# Side-chain changes in a nanobody designed against holo-ACP synthase

## The starting interface

The starting design was a nanobody modelled against holo-ACP synthase from Archangiaceae. Every structure and binding outcome described here came from computation rather than measurement. Residues are numbered sequentially along each chain, not by an antibody scheme.

Target sequence: MRLVGHGIDIVEVGRIRDLLATSREDFEPAWFTSVEQEAARQHPDPAAFYARRHAAKEAVLKALGTGLTQDIAPIDVEIQAQESGAPVVVLSGGALAVAKQLGIRRWLLSISDTEHLAIASALALQDDS

Starting design: QVQLQESGGGLVMTGGSLRLSCAVSGRKIALFNSAWFRQAPGKEREFVSGMLFYNKETYSADSVKDRFTISRDKTKNTVYLQMNSLKPEDTAVYYCAAGLSIKPESVPKPEGYAYWGQGTQVTVSS

In CDR1, binder L31 lay against target A30. In CDR2, F53 rested on target F27, while Y54 hydrogen-bonded to target R15 and S23. CDR3 set L100 against target L68 and P74, I102 against target L19 and H54, and Y115 against target T69 and Q70. Binder K103 formed a salt bridge with target D9, close to the like-charged target K62.

## The helical face and neighbouring strand

The first design combined R27→K, Y54→F, S101→I and A114→G. Besides its hydrogen bonds, Y54 had packed against target R15 and L19. R27 had grazed target A73, A114 had grazed target L68 and T69, and S101 had no steady partner. The predicted outcome was a decline in binding, and the starting design was kept. The variant could not be placed reliably. Losing the tyrosine hydroxyl may have mattered, but no change was isolated.

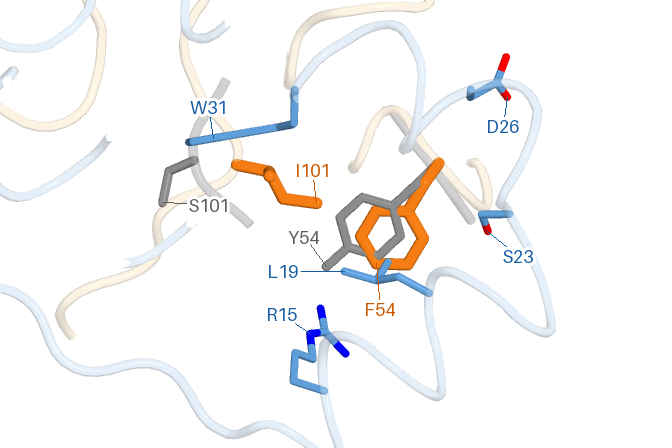
Y54→F and S101→I are overlaid on the earlier pose near target R15, L19 and S23, with old side chains gray, new ones orange and target residues blue. Each close-up shows one of several predicted models, with close polar atoms joined by dashes; the discussion ignores those that don't recur across predictions.

The next design carried A30→P and F53→V. Binder A30 had only brushed target D26, and F53 had rested on target F27. Binding was expected to be much stronger than for the starting design, and both changes were carried forward. The pose shifted: P30 packed against target D26 and A30, V53 had no steady contact, and binder F32 settled onto target L19, D26 and F27. CDR3 gave up some contacts with target R15 and L68. Proline may have stiffened CDR1 in a shape that presented F32, although the two changes were not separated.

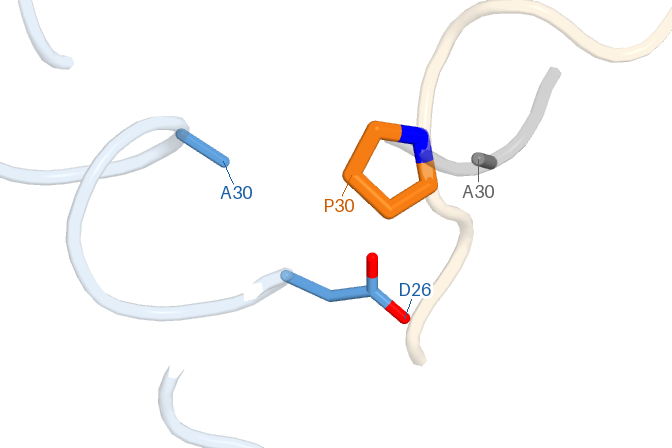
A30→P is shown beside target D26 and A30.

P30→E, L52→H, I102→L and P104→R followed. P30 had lain against target D26 and A30, and I102 against target R15, L19, F27 and H54; L52 and P104 had grazed target R15. In the model, this binder greatly underperformed the best design so far. No dependable pose emerged. Glutamate near target D26 and arginine near target R15 could both have introduced repulsion.

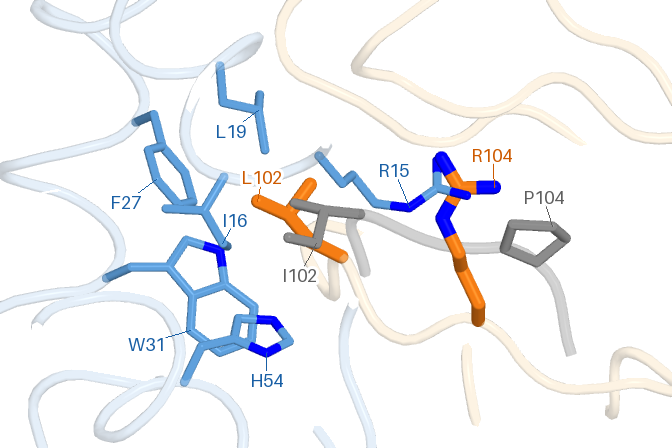
I102→L and P104→R are overlaid on the earlier pose among target R15, L19, F27 and H54.

Another design paired K103→E with Y115→G. K103 had bridged to target D9, hydrogen-bonded to the target I10 backbone and touched target V11 and R15, while Y115 had rested on target Q70. The variant was predicted to bind much more weakly than the best design so far. E103 retained only the contact with target R15, G115 had none, and binder A114 left target T69. Reversing the charge facing an aspartate was a likely cost, as was removing the tyrosine ring.

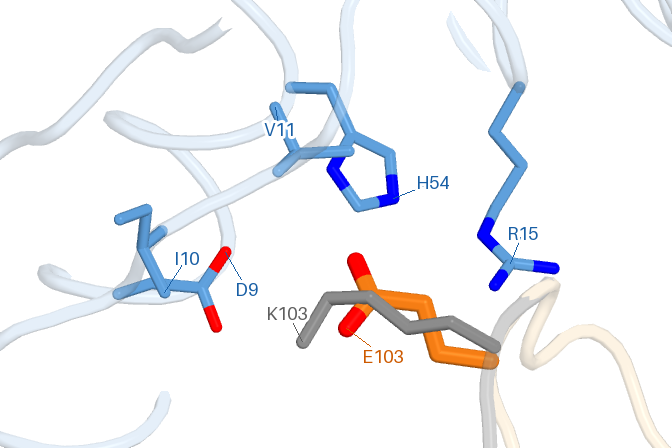
K103→E is shown with target D9, I10, V11 and R15.

P30→I, F32→L, Y54→F and Y115→E were then made together. P30 had touched target D26 and A30, and F32 those two plus target L19 and F27. Y54 had hydrogen-bonded to target R15, and Y115 had touched target Q70. Computationally, this looked like a large downgrade. The pose was uncertain, and with four contacting residues replaced, no single cause could be assigned.

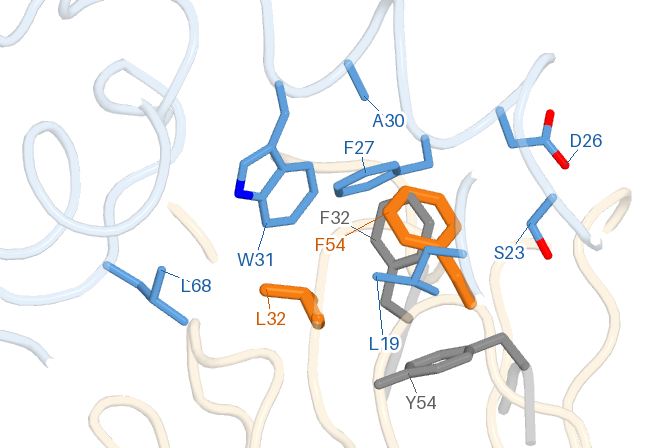
Y54→F and F32→L are shown near target L19, D26, F27 and A30.

The following design carried Y54→D and L100→I. Y54 had engaged target R15 and L19, while L100 had packed against target P74 and made a backbone hydrogen bond to target W31. Predicted binding was, in short, far worse. In a shifted pose, D54 formed a salt bridge with target R15 and still touched target L19. I100 packed against target W31 and P74 but lacked the hydrogen bond. The new charge pair apparently could not offset the missing ring, the altered CDR3 contacts, or both.

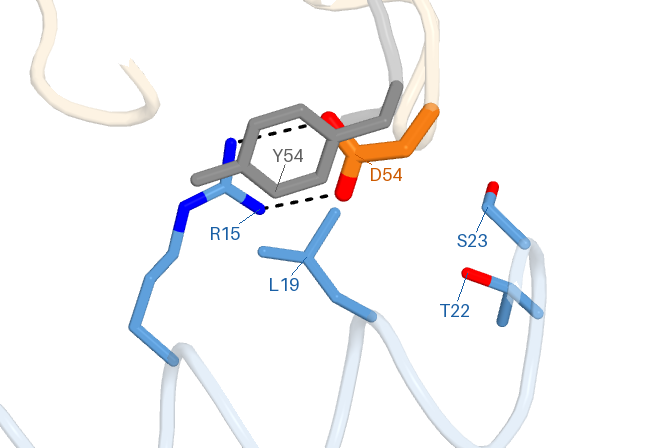
Y54→D is shown with target R15 and L19.

P30→N and F32→W altered the CDR1 pair that had covered target L19, D26, F27 and A30. The computed result was a steep decline in binding. The model found no reliable placement. Tryptophan may have been too bulky for this patch, or the loop may have depended on proline's rigidity.

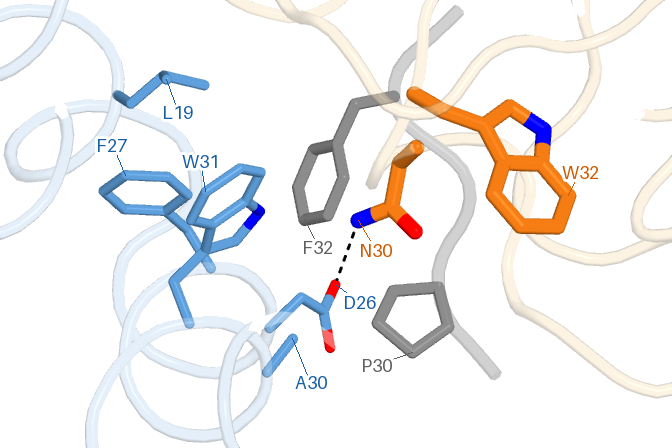
F32→W and P30→N are shown near target D26, F27 and A30.

## The rim of the interface

One design combined N33→Q, K56→G, Y113→L and A114→V. N33 and K56 had no steady partners, Y113 had grazed target L68, and A114 had touched target T69. Binding was expected to be much weaker than for the best design so far. V114 reached target L68, T69 and Q70, while the other three made no steady contact. Binder K103 lost its contact with target R15 and lay near target K62. That repulsion may have contributed, but the contacts did not clearly explain so large a loss.

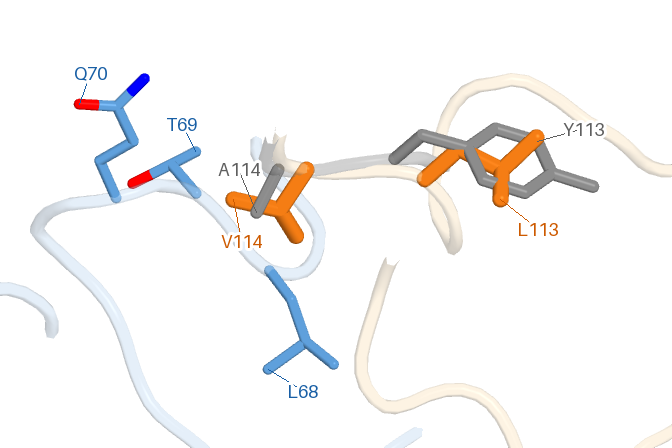
A114→V and Y113→L are shown beside target L68, T69 and Q70.

N55→E and Y113→I replaced residues that had only brushed target R15 and L68, respectively. This binder was modelled as falling far short of the best design so far. E55 formed a salt bridge with target R15, binder K74 formed one with target D26, and I113 had no steady contact. However, the pose shifted, separating binder F32 from target L19 and D26, and binder L100 from target P74. The exposed salt bridges were probably worth less than the lost packing.

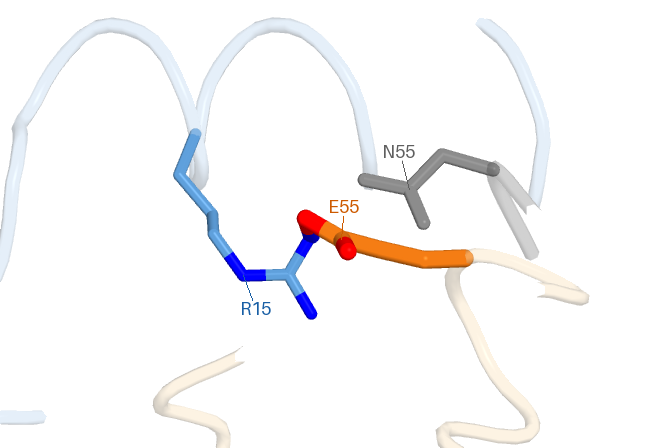
N55→E is shown with target R15.

S34→A and V53→F, the latter restoring the original residue, altered two positions without steady target contacts. The variant was predicted to bind more tightly, and it became the best design so far. Neither new side chain engaged the target steadily, and binder F32 lost its contact with target L19. The contacts did not explain the gain; better support of the loops from within the nanobody was one possibility.

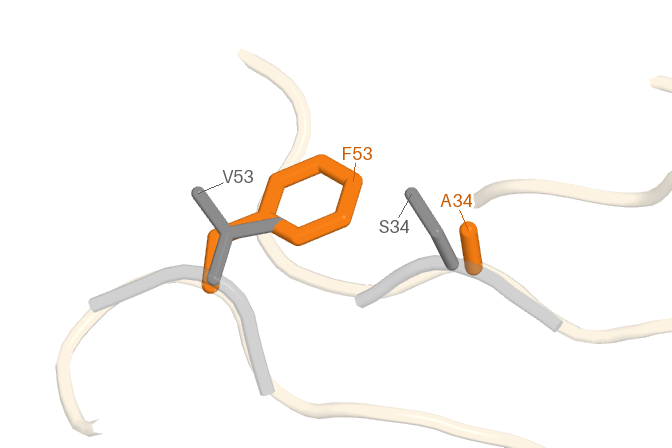
S34→A and V53→F are shown, with no target residue close enough to be drawn.

L31→F, N33→M, S101→G and P108→V likewise involved residues with no steady partner in the current pose. The calculation indicated an upgrade in binding, and all four changes were carried forward. Among them, only G101 reached the target, grazing its W31. Binder A114 gained a backbone hydrogen bond to target Q70. Target R15 gained packing from binder P104 but lost it from I102 and K103, along with a salt bridge to binder E57. The benefit was probably indirect, through the way the loops sat.

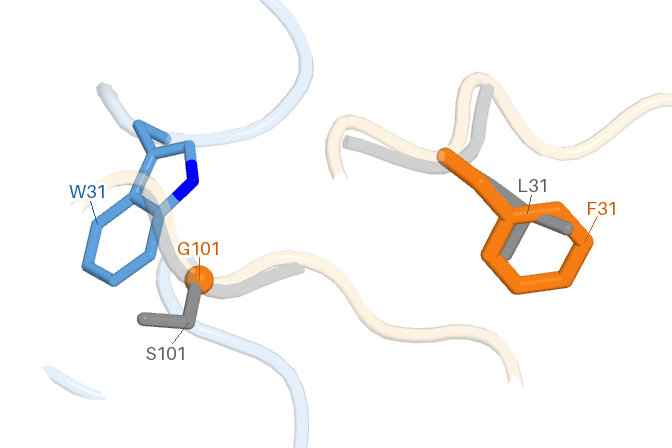
S101→G and L31→F are shown with target W31.

## The contacts around target F27 and R15

The next design paired F32→A with K103→R. F32 had covered target D26, F27 and A30, and K103 had engaged target D9, I10 and V11 while lying near target K62. The prediction for binding was far worse than for the best design so far. A32 made no steady contact. R103 kept the salt bridge to target D9 but lost the other contacts, and binder K74 paired with target D26. Preserving the charge was apparently insufficient once both the ring and the lysine's fit were gone.

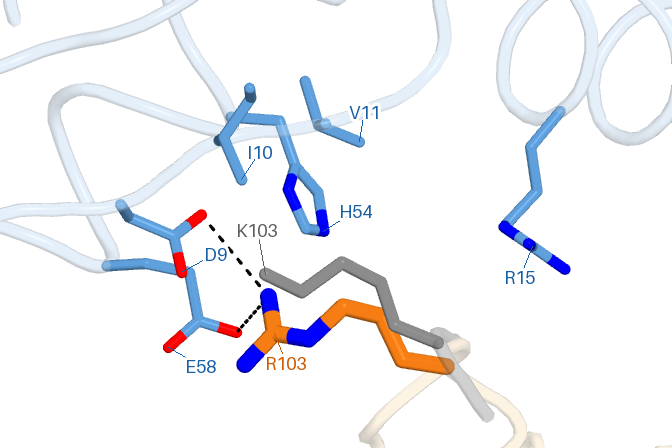
K103→R is shown with target D9, I10 and V11.

F32→Q was then combined with E105→G. F32 had rested on the same three target residues, and E105 had grazed target I10. The modelled outcome was a decline in binding. Q32 touched only target F27, and G105 had no steady contact. Binder K74 again paired with target D26, and binder K103 no longer sat close to target K62. Glutamine probably could not replace the ring's broad, nonpolar surface.

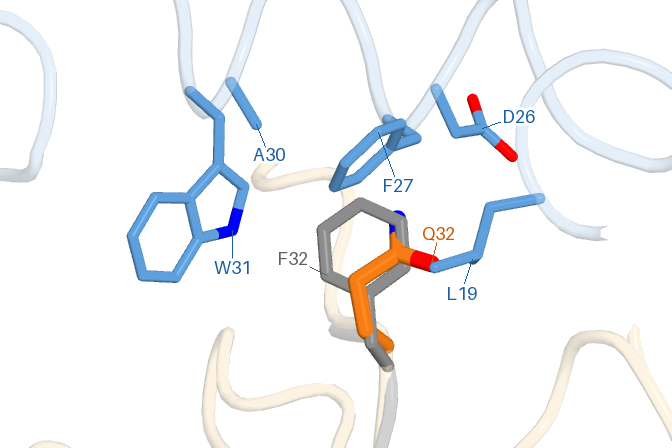
F32→Q is shown near target D26, F27 and A30.

L52→A and Y54→R changed CDR2, where L52 had brushed target R15, and Y54 had hydrogen-bonded to it and packed against target R15, D18 and L19. Binding was expected to be much weaker than for the best design so far. A52 had no steady contact, R54 kept only target L19, and binder A114 lost its hydrogen bond to target Q70. An arginine was probably a poor neighbour for the positively charged target R15.

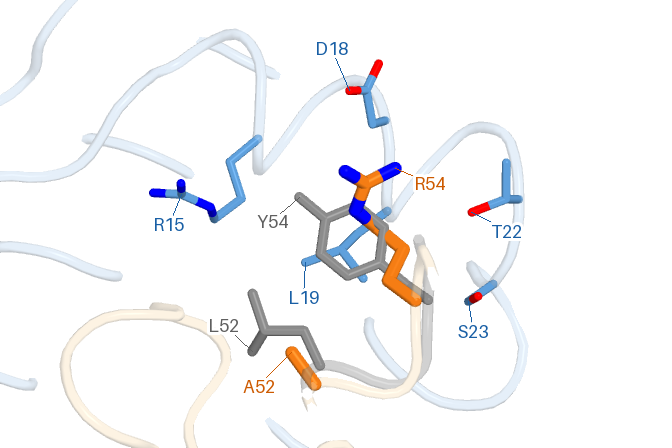
Y54→R and L52→A are shown near target R15, D18 and L19.

Another design carried P30→L, F32→H, I102→L and P104→A. P30 had touched target D26; F32, target D26, F27 and A30; I102, target L19, F27 and H54; and P104, target R15. In the model, this binder substantially underperformed the best design so far. It adopted a different pose, with L30 on target P29, H32 on target A30, and A104 without a steady partner. L102 moved to target A30, W31, L68 and P74. The replaced side chains may have jointly set the earlier orientation.

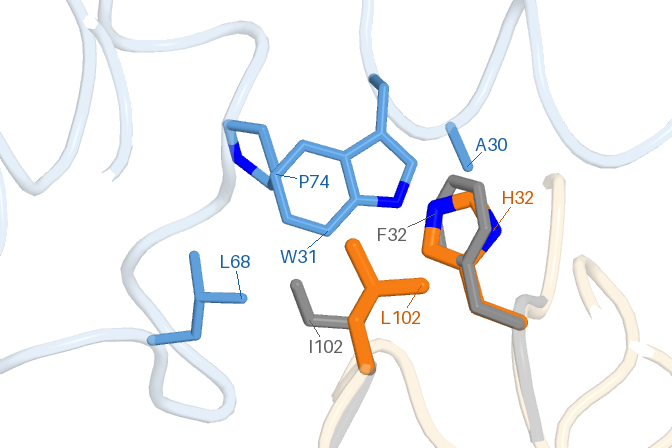
I102→L and F32→H are shown with target A30, W31, L68 and P74, the old binder overlaid on the new pose.

Y54→W and P104→A changed two residues that had packed against target R15, with Y54 also hydrogen-bonding to it and touching target D18 and L19. The variant was predicted to bind more weakly than the best design so far. W54 still lay against target R15 and L19 but lost the hydrogen bond and target D18, while A104 had no steady contact. An aromatic ring alone seemed insufficient, although removing the proline may also have contributed.

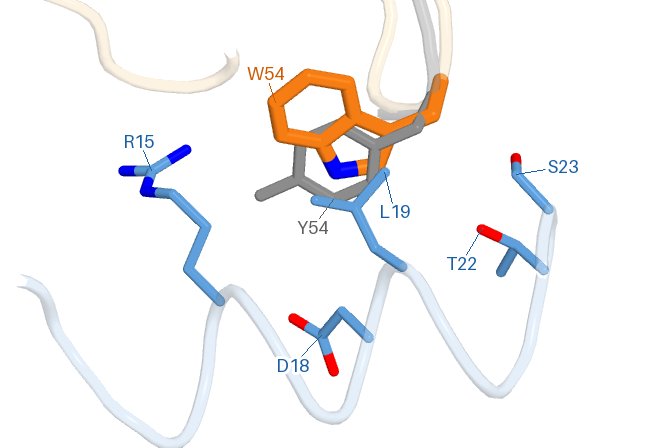
Y54→W is shown with target R15, D18 and L19.

## The final complex and the target's preferences

The best design overall carried A30→P, L31→F, N33→M, S34→A, S101→G and P108→V. It was predicted to bind far better than the starting design, with a confidently modelled interface.

Final design: QVQLQESGGGLVMTGGSLRLSCAVSGRKIPFFMAAWFRQAPGKEREFVSGMLFYNKETYSADSVKDRFTISRDKTKNTVYLQMNSLKPEDTAVYYCAAGLGIKPESVVKPEGYAYWGQGTQVTVSS

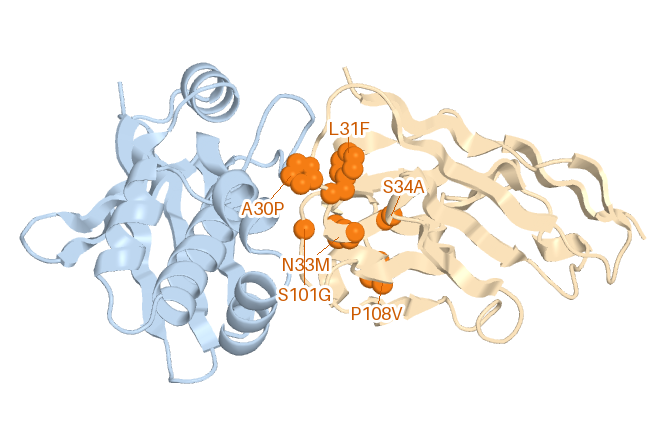
The final complex is shown with the target pale blue, the binder pale orange and the side chains that differ from the start as orange spheres.

No change was tested alone, so the preferences of individual positions remained inferences. On the helical face, the predictions favored a rigid proline at binder position 30 against target D26, and phenylalanine at 32 across target D26, F27 and A30. At binder position 54 they favored tyrosine, which both hydrogen-bonded to target R15 and packed along its helix.

In CDR3, they favored hydrophobic L100 against target P74, branched I102 among target L19, F27 and H54, and P104 against target R15. Lysine at binder position 103 supplied the charge for target D9 and reached the target I10 backbone. Small A114 and aromatic Y115 covered the target's T69–Q70 loop.

The predictions argued against replacing binder F32, Y54 or K103, even with similar residues, and against trading packing for new salt bridges to target R15. They were more accepting of certain changes to neighbouring residues that made little direct contact and left these anchors in place.